# Side-chain changes in a nanobody designed against EthD

The target was the ethyl tert-butyl ether degradation protein EthD from Pseudomonadota.

Target sequence: MFIRCAFFQGNVKPGMEDAFNRYIRDNLVPLWTRFPGAQEVRVLRQVESDVADPHFGMVLSVRYPSREAIEIALASEVRMKSKEVSKDMIAMFDGTVFHTVFSADEYALPTD

Starting nanobody, numbered sequentially along the chain: EVQLVESGGGLVQAGGSLRLSCVASGITIRGRLMAWYRQPPGNERDWVATILNDVTAYADSVKGRFTVSRDNAKNTLYLQMNSLEPEDTATYYCWDKKADIWGQGTLVTVSS

Modelled complex:
């Protein structure tokens, strides 16, 4: 399986944390969860790190069954809309955004 | 010159089936991301289905009823439409992402 992440390296602008989180919840999550072929959407917030840098104000993680499914999602109209809508989110953020695709192996935990 | 030509549209009763064809010339469709869109009368163009290799994705409104496929030997993209409803009435277009070209469309009318 494959996981495409958007890493928001940096910090939300001072005083904008609540507005940033509400904007994501109300305007972006409804779009991200409609990406074709997406199997899981996670919005991650950094709680702690054992290093000072990098700091990630947010990580968007989307799971897909294949790399073809990622390409289909990236070509979708809902993805194009999410890029436009995310401009207001990015305006509340000091930092950079980059994307990484991981191949992932999933292992069952022992049931005993 | 790259061309996409749709065919197979027509008048069908609700509950019926149609198969649309999109014949490509000037490109070889193998390995290309291609999609079907539709434009209901007086409305904007809506996404229907996408295919890349053997991976497919569908709009929620058509899942389980429509199937996108291709025949690489005939250089043709298909849309099999089953259990048609009046809301499926539209002009159907095929689209090739890489060339960013559209066919002229084929009209499907579903009567109640």

All structures and binding outcomes described here were predicted by computer rather than measured.

## 1. Thr50Ile/Leu52Asn

The Thr50Ile/Leu52Asn change was predicted to hurt binding severely. In the binder's CDR2, Thr50 had rested against target Ile72, and Leu52 against target Glu68, Glu71 and Ile72. The candidate could not be placed reliably. Polar asparagine may have covered this helical surface poorly, although the two changes were not separated.

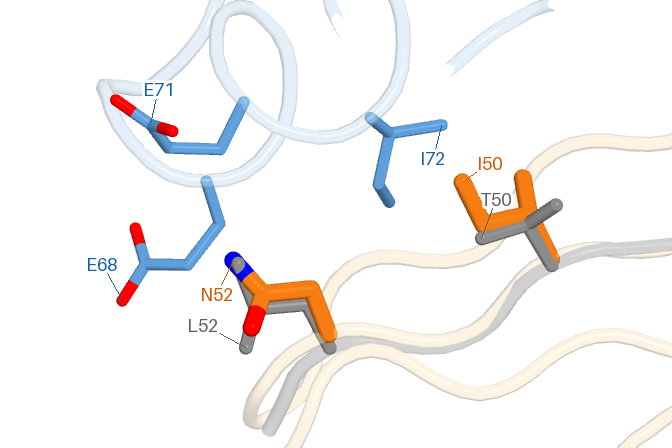
Thr50Ile/Leu52Asn laid onto the earlier pose, with old side chains gray, new ones orange and target Glu68, Glu71 and Ile72 blue. Throughout, dashed lines are the polar contacts of just the one model drawn; the discussion ignores those that don't recur across predictions.

## 2. Thr50Pro/Thr56Val

According to the prediction, the Thr50Pro/Thr56Val variant bound better than the running best, which it replaced. Binder Pro50 kept the contact with target Ile72 and also reached Pro36 in a target loop, plausibly because its compact ring suited both nonpolar neighbours. Binder Thr56 had only grazed Ile72, and Val56 made no consistent contact.

In the binder's framework, Tyr37 gained a hydrogen bond to the backbone of target Glu77, while Glu44 and Arg45 formed salt bridges with target Lys81 and Glu77, respectively. In exchange, binder Asn53 lost its hydrogen bond to target Glu68, and binder Val55 lost contact with target Ala69 and Ile72. Neither change could be credited alone, and both were carried forward.

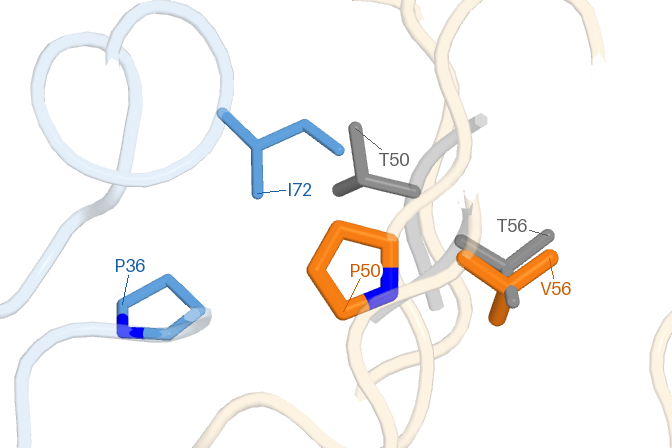
Thr50Pro/Thr56Val beside target Pro36 and Ile72.

## 3. Ile51Gln/Lys97Val

The predicted consequence of Ile51Gln/Lys97Val was greatly weakened binding. Binder Ile51 had only brushed target Ile72, while Lys97 in CDR3 had lain against target Ala75. No dependable complex emerged, leaving it unclear whether the added polarity at 51 or the shorter reach at 97 mattered.

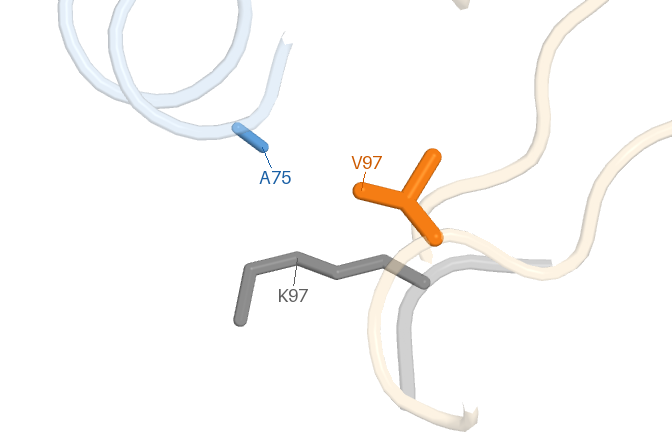
Lys97Val superimposed on the earlier pose, with target Ala75.

## 4. Leu33Val

Following Leu33Val, the target was expected to be bound far worse than by the running best. Leu33 in CDR1 had spanned target Glu71, Ile72 and Ala75, and the candidate had no convincing binding mode. Valine is also hydrophobic but one carbon shorter, which suggested that leucine's reach and shape mattered.

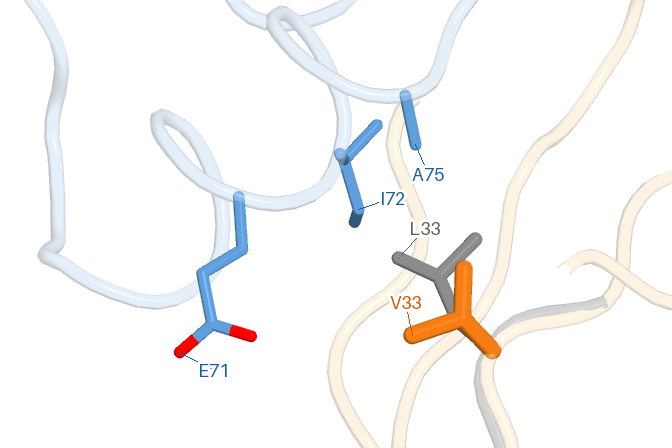
Leu33Val laid onto the earlier pose, with target Glu71, Ile72 and Ala75.

## 5. Ile51Ser/Leu52Ile

Against the running best, Ile51Ser/Leu52Ile likely lost heavily on predicted binding. The model no longer placed the binder with confidence. Serine removed hydrophobic bulk at binder position 51, while isoleucine moved the branch point of the side chain facing target Glu68, Glu71 and Ile72. Either could have been responsible.

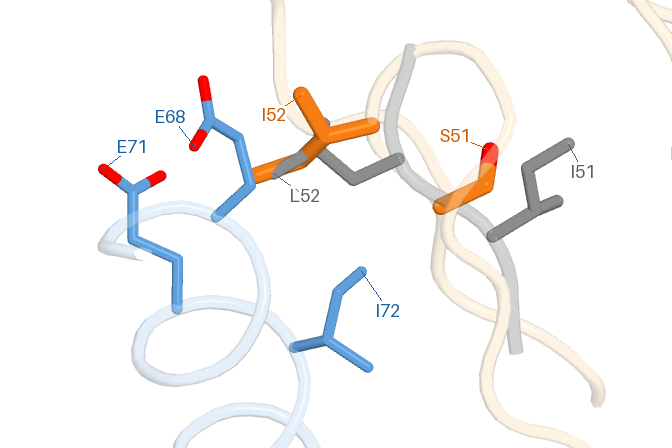
Ile51Ser/Leu52Ile with target Glu68, Glu71 and Ile72.

## 6. Lys97Tyr

The Lys97Tyr change hurt modelled binding. Both the old and new binder side chains packed against target Ala75, so the contacts did not explain the decline.

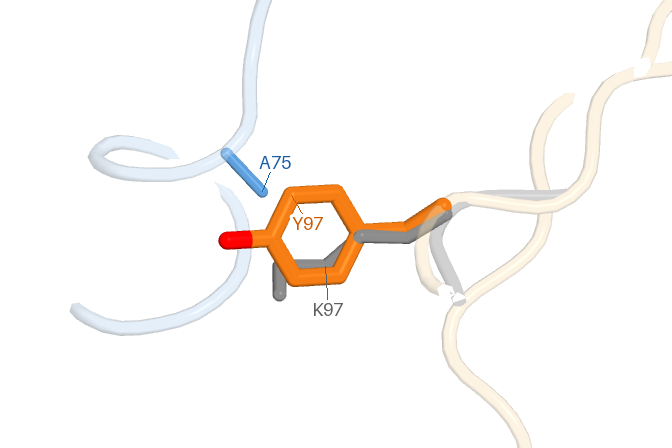
Lys97Tyr next to target Ala75.

## 7. Leu52Arg

According to the prediction, the Leu52Arg variant bound far worse than the running best. A positive charge might have seemed suited to target Glu68 and Glu71, yet no reliable complex resulted. Binder Leu52 had probably used the nonpolar stems of those glutamates, together with target Ile72, as a surface that long, charged arginine fitted poorly.

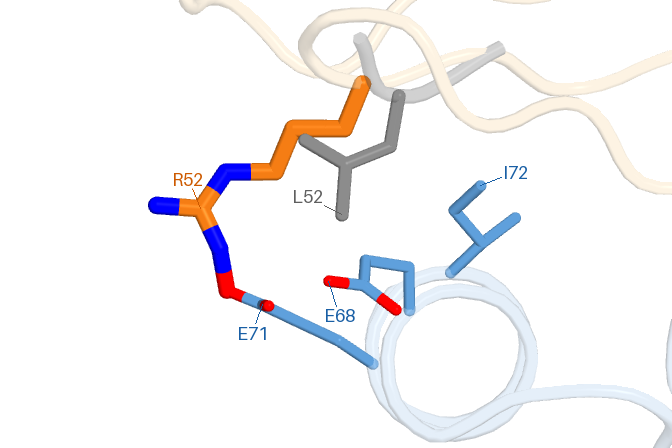
Leu52Arg with target Glu68, Glu71 and Ile72.

## 8. Ile51Pro

The computed consequence of Ile51Pro was much weaker binding. The binder's placement became uncertain even though Ile51 had scarcely met target Ile72. Proline removes a backbone hydrogen-bond donor and restricts the chain, so it may have distorted CDR2 between two contacting residues.

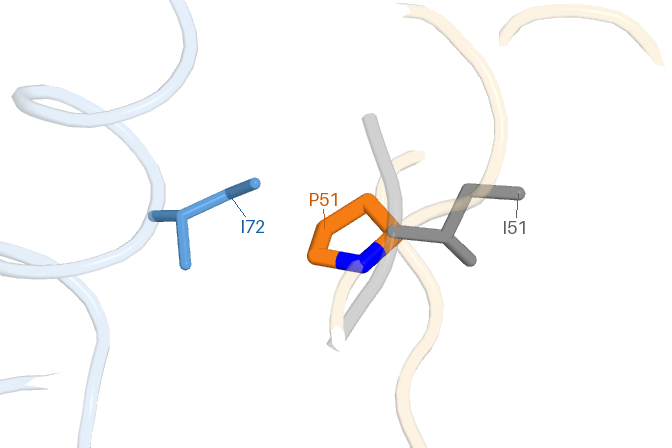
Ile51Pro superimposed on the earlier pose, with target Ile72.

## 9. Pro50Leu

Following Pro50Leu, the target was predicted to be held far less well than by the running best. Binder Pro50 had met both target Pro36 and Ile72, whereas leucine gave no trustworthy arrangement. The space was probably too small for the larger side chain.

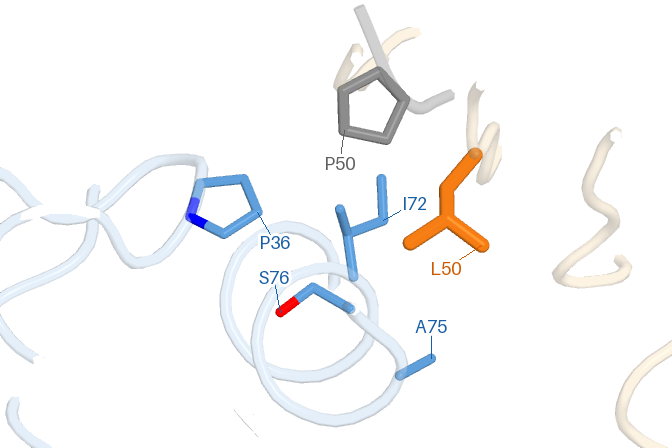
Pro50Leu with target Pro36, Ile72, Ala75 and Ser76.

## 10. Ala57Trp

Against the running best, Ala57Trp likely lost by a wide margin on computed binding. Ala57 in CDR2 had touched target Pro36. With tryptophan the model found no assured fit, perhaps because the fused rings could not be accommodated beside the target loop.

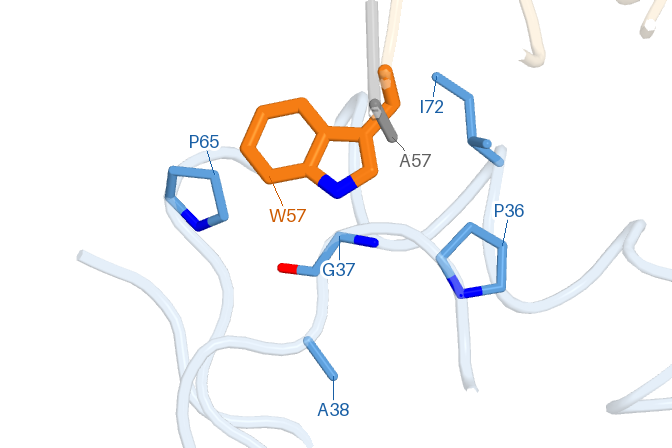
Ala57Trp with target Pro36, Gly37, Ala38, Pro65 and Ile72.

## 11. Leu52Phe

The Leu52Phe change was predicted to hurt binding greatly. Leucine's packing against target Glu68, Glu71 and Ile72 gave way to an uncertain complex. Hydrophobicity alone was apparently insufficient at binder position 52, where a flat ring may have been the wrong shape.

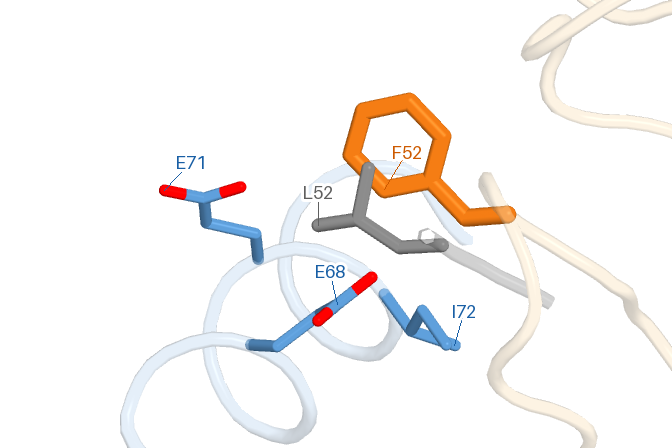
Leu52Phe beside target Glu68, Glu71 and Ile72.

## 12. Pro50Thr/Asp54Ser

In the prediction, the Pro50Thr/Asp54Ser variant bound worse than the running best. Restored binder Thr50 touched target Ile72 but not Pro36, and neither residue at binder position 54 made a lasting contact. Binder Asn53 regained its hydrogen bond to target Glu68, and Val55 its contact with target Ile72.

The framework, however, lost the hydrogen bonds from Tyr37 and Trp47 to the target backbone at Glu77 and Arg34, along with the salt bridge from Glu44 to target Lys81. This partial reversal of candidate 2 suggested that Pro50 helped seat the framework, although Asp54Ser may have contributed.

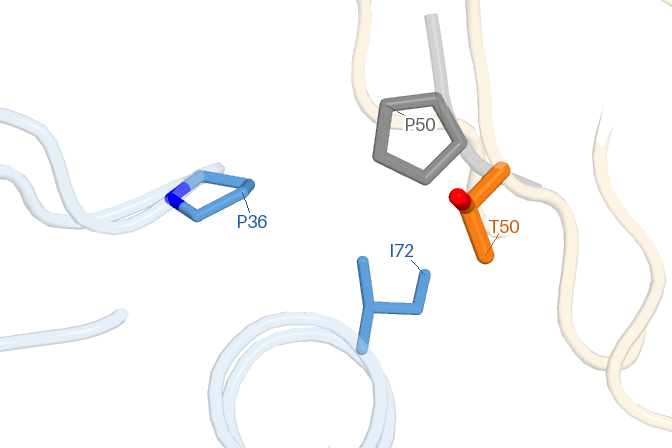
Pro50Thr with target Pro36 and Ile72.

## 13. Ala57Phe

The predicted consequence of Ala57Phe was strengthened binding, and this candidate became the running best. Where alanine had touched only target Pro36, phenylalanine lay against target Gly37, Pro65, Ala69 and Ile72. Binder Asn53 also recovered its hydrogen bond to target Glu68. A single ring seemed to fill a largely nonpolar recess between the target's loops and helix, one that tryptophan had presumably overfilled.

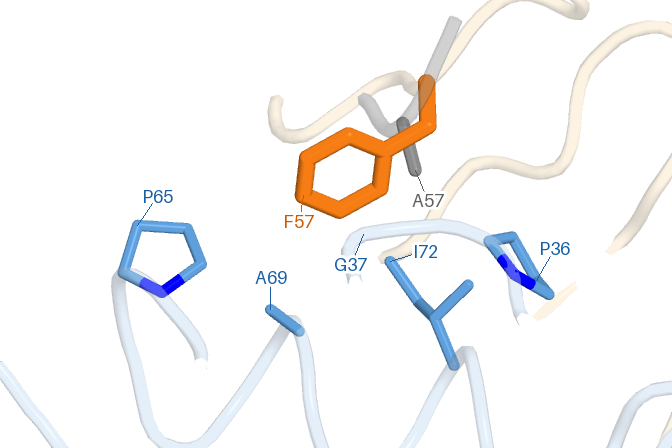
Ala57Phe among target Pro36, Gly37, Pro65, Ala69 and Ile72.

## 14. Val55Tyr

Following Val55Tyr, the target was expected to be bound far worse than by the running best. Binder Tyr55 kept valine's contacts with target Glu68 and Ile72 and added Ala69, while binder Phe57 reached target Pro36. However, binder Leu33 parted from target Ala75, Arg45 lost its salt bridge to target Glu77, and Asn53 lost its hydrogen bond to target Glu68. The larger ring may have shifted the binder, gaining local packing at the expense of the wider interface.

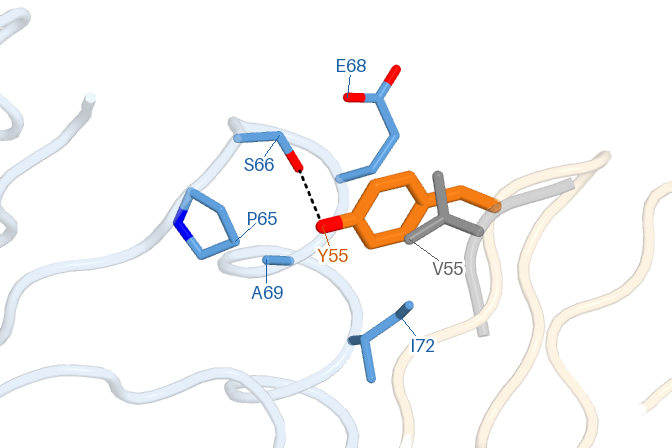
Val55Tyr with target Pro65, Ser66, Glu68, Ala69 and Ile72.

## 15. Leu52Ile

Against the running best, Leu52Ile likely lost badly on modelled binding. Now made alone, the change again left the binder without a credible placement. Since the two residues are isomers, the fit against target Glu68, Glu71 and Ile72 appeared to depend on where the side chain branched.

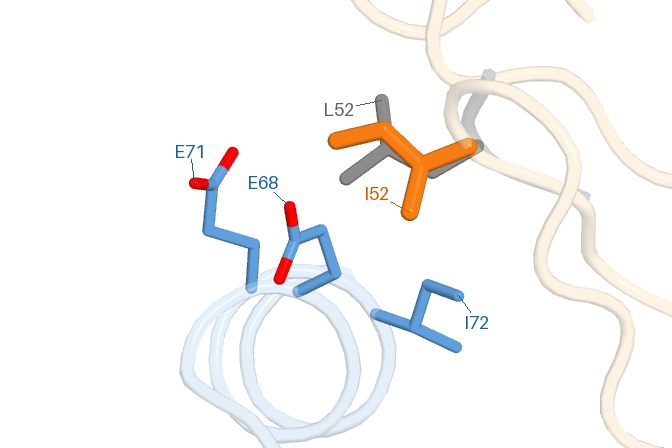
Leu52Ile beside target Glu68, Glu71 and Ile72.

## 16. Leu33Phe/Asn53Tyr

The Leu33Phe/Asn53Tyr change sharply hurt predicted binding. Binder Leu33 had covered target Glu71, Ile72 and Ala75, and binder Asn53 had hydrogen-bonded to target Glu68. No well-defined complex remained. Either ring might have crowded the target helix, but their effects could not be distinguished.

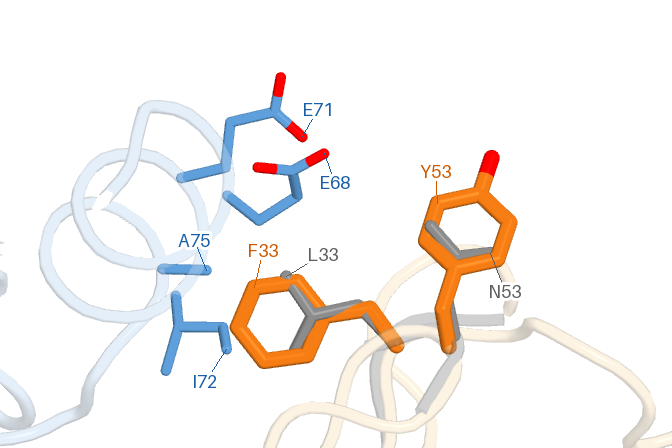
Leu33Phe/Asn53Tyr with target Glu68, Glu71, Ile72 and Ala75.

## 17. Pro50Met

According to the prediction, the Pro50Met variant bound far worse than the running best. Despite its flexibility, methionine, like leucine, yielded no reliable complex. This supported the inference that there was little room beside target Pro36 and Ile72.

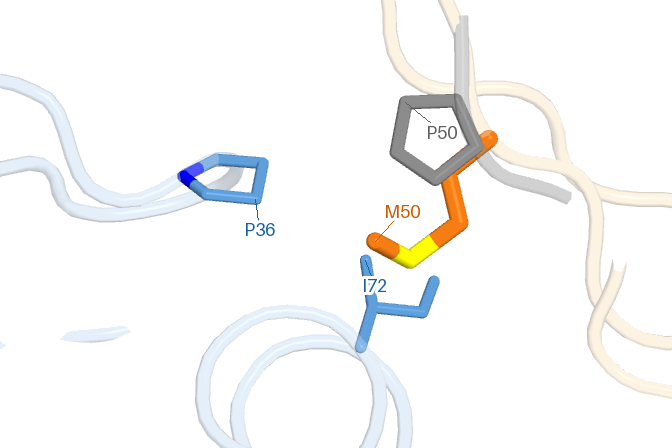
Pro50Met laid onto the earlier pose, with target Pro36 and Ile72.

## 18. Ala99Glu

The computed consequence of Ala99Glu was essentially preserved binding. Neither residue at this CDR3 position engaged the target consistently, which probably explained why the added charge mattered little. The change was not carried forward.

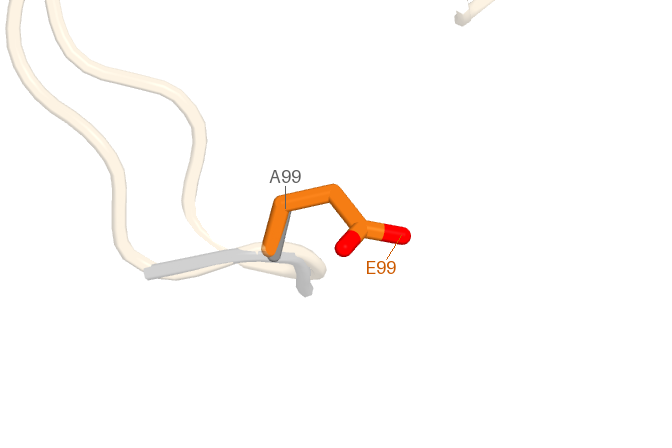
Ala99Glu, with no target residue near enough to be drawn.

## 19. Phe57Leu

Following Phe57Leu, the target was predicted to be bound far worse than by the running best. Leucine retained target Gly37, Ala69 and Ile72 but exchanged Pro65 for Pro36. Binder Leu33 and Pro50 lost their contacts with target Ala75 and Pro36, respectively, and binder Asn53 lost its hydrogen bond to target Glu68. The phenyl ring's reach towards target Pro65 may therefore have helped align the whole interface.

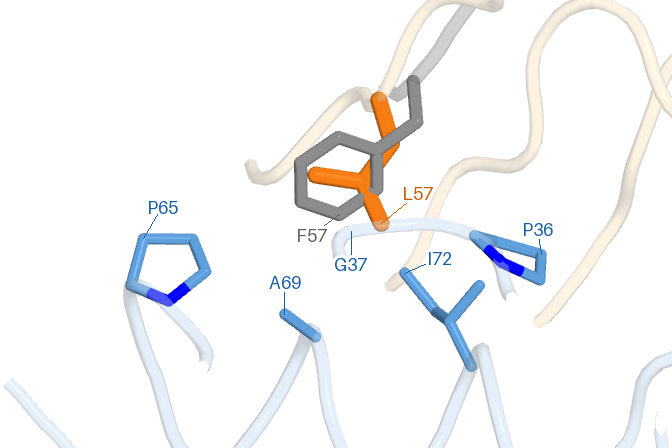
Phe57Leu among target Pro36, Gly37, Pro65, Ala69 and Ile72.

## The final design and the target's preferences

Candidate 13 was the best overall. It carried Thr50Pro/Thr56Val/Ala57Phe, had a confidently modelled interface and was predicted to bind far better than the starting nanobody.

Final sequence: EVQLVESGGGLVQAGGSLRLSCVASGITIRGRLMAWYRQPPGNERDWVAPILNDVVFYADSVKGRFTVSRDNAKNTLYLQMNSLEPEDTATYYCWDKKADIWGQGTLVTVSS

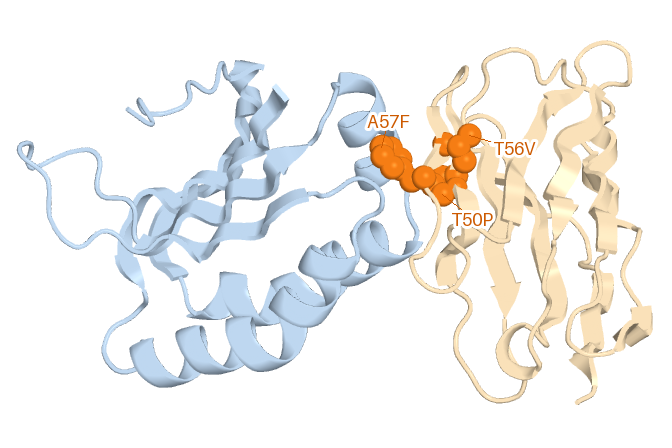
The final complex, with the target pale blue, the binder pale orange and the Thr50Pro/Thr56Val/Ala57Phe side chains as orange spheres.

The predictions favored closely fitted nonpolar side chains around target Ile72. On the binder, these were leucine at 33 and 52, compact proline at 50, valine rather than tyrosine at 55, and phenylalanine at 57. Beside them, binder Asn53 supplied a hydrogen bond to target Glu68, and Lys97 was preferred to tyrosine against target Ala75.

Binder residues that were never varied completed the modelled interface. Glu44, Arg45 and Asp46 formed salt bridges with target Lys81, Glu77 and Arg34, respectively, while Tyr37 and Trp47 hydrogen-bonded to the target backbone. Binder Trp47 also covered target Phe35 and Pro36, and binder Trp95 and Trp102 met target Ala75 and Glu77.

In the binder, the predictions disfavored shortening Leu33, placing long side chains at 50, introducing proline at 51 and every tested replacement of Leu52. Added bulk was favored only at 57, where phenylalanine outperformed smaller alanine and leucine as well as larger tryptophan.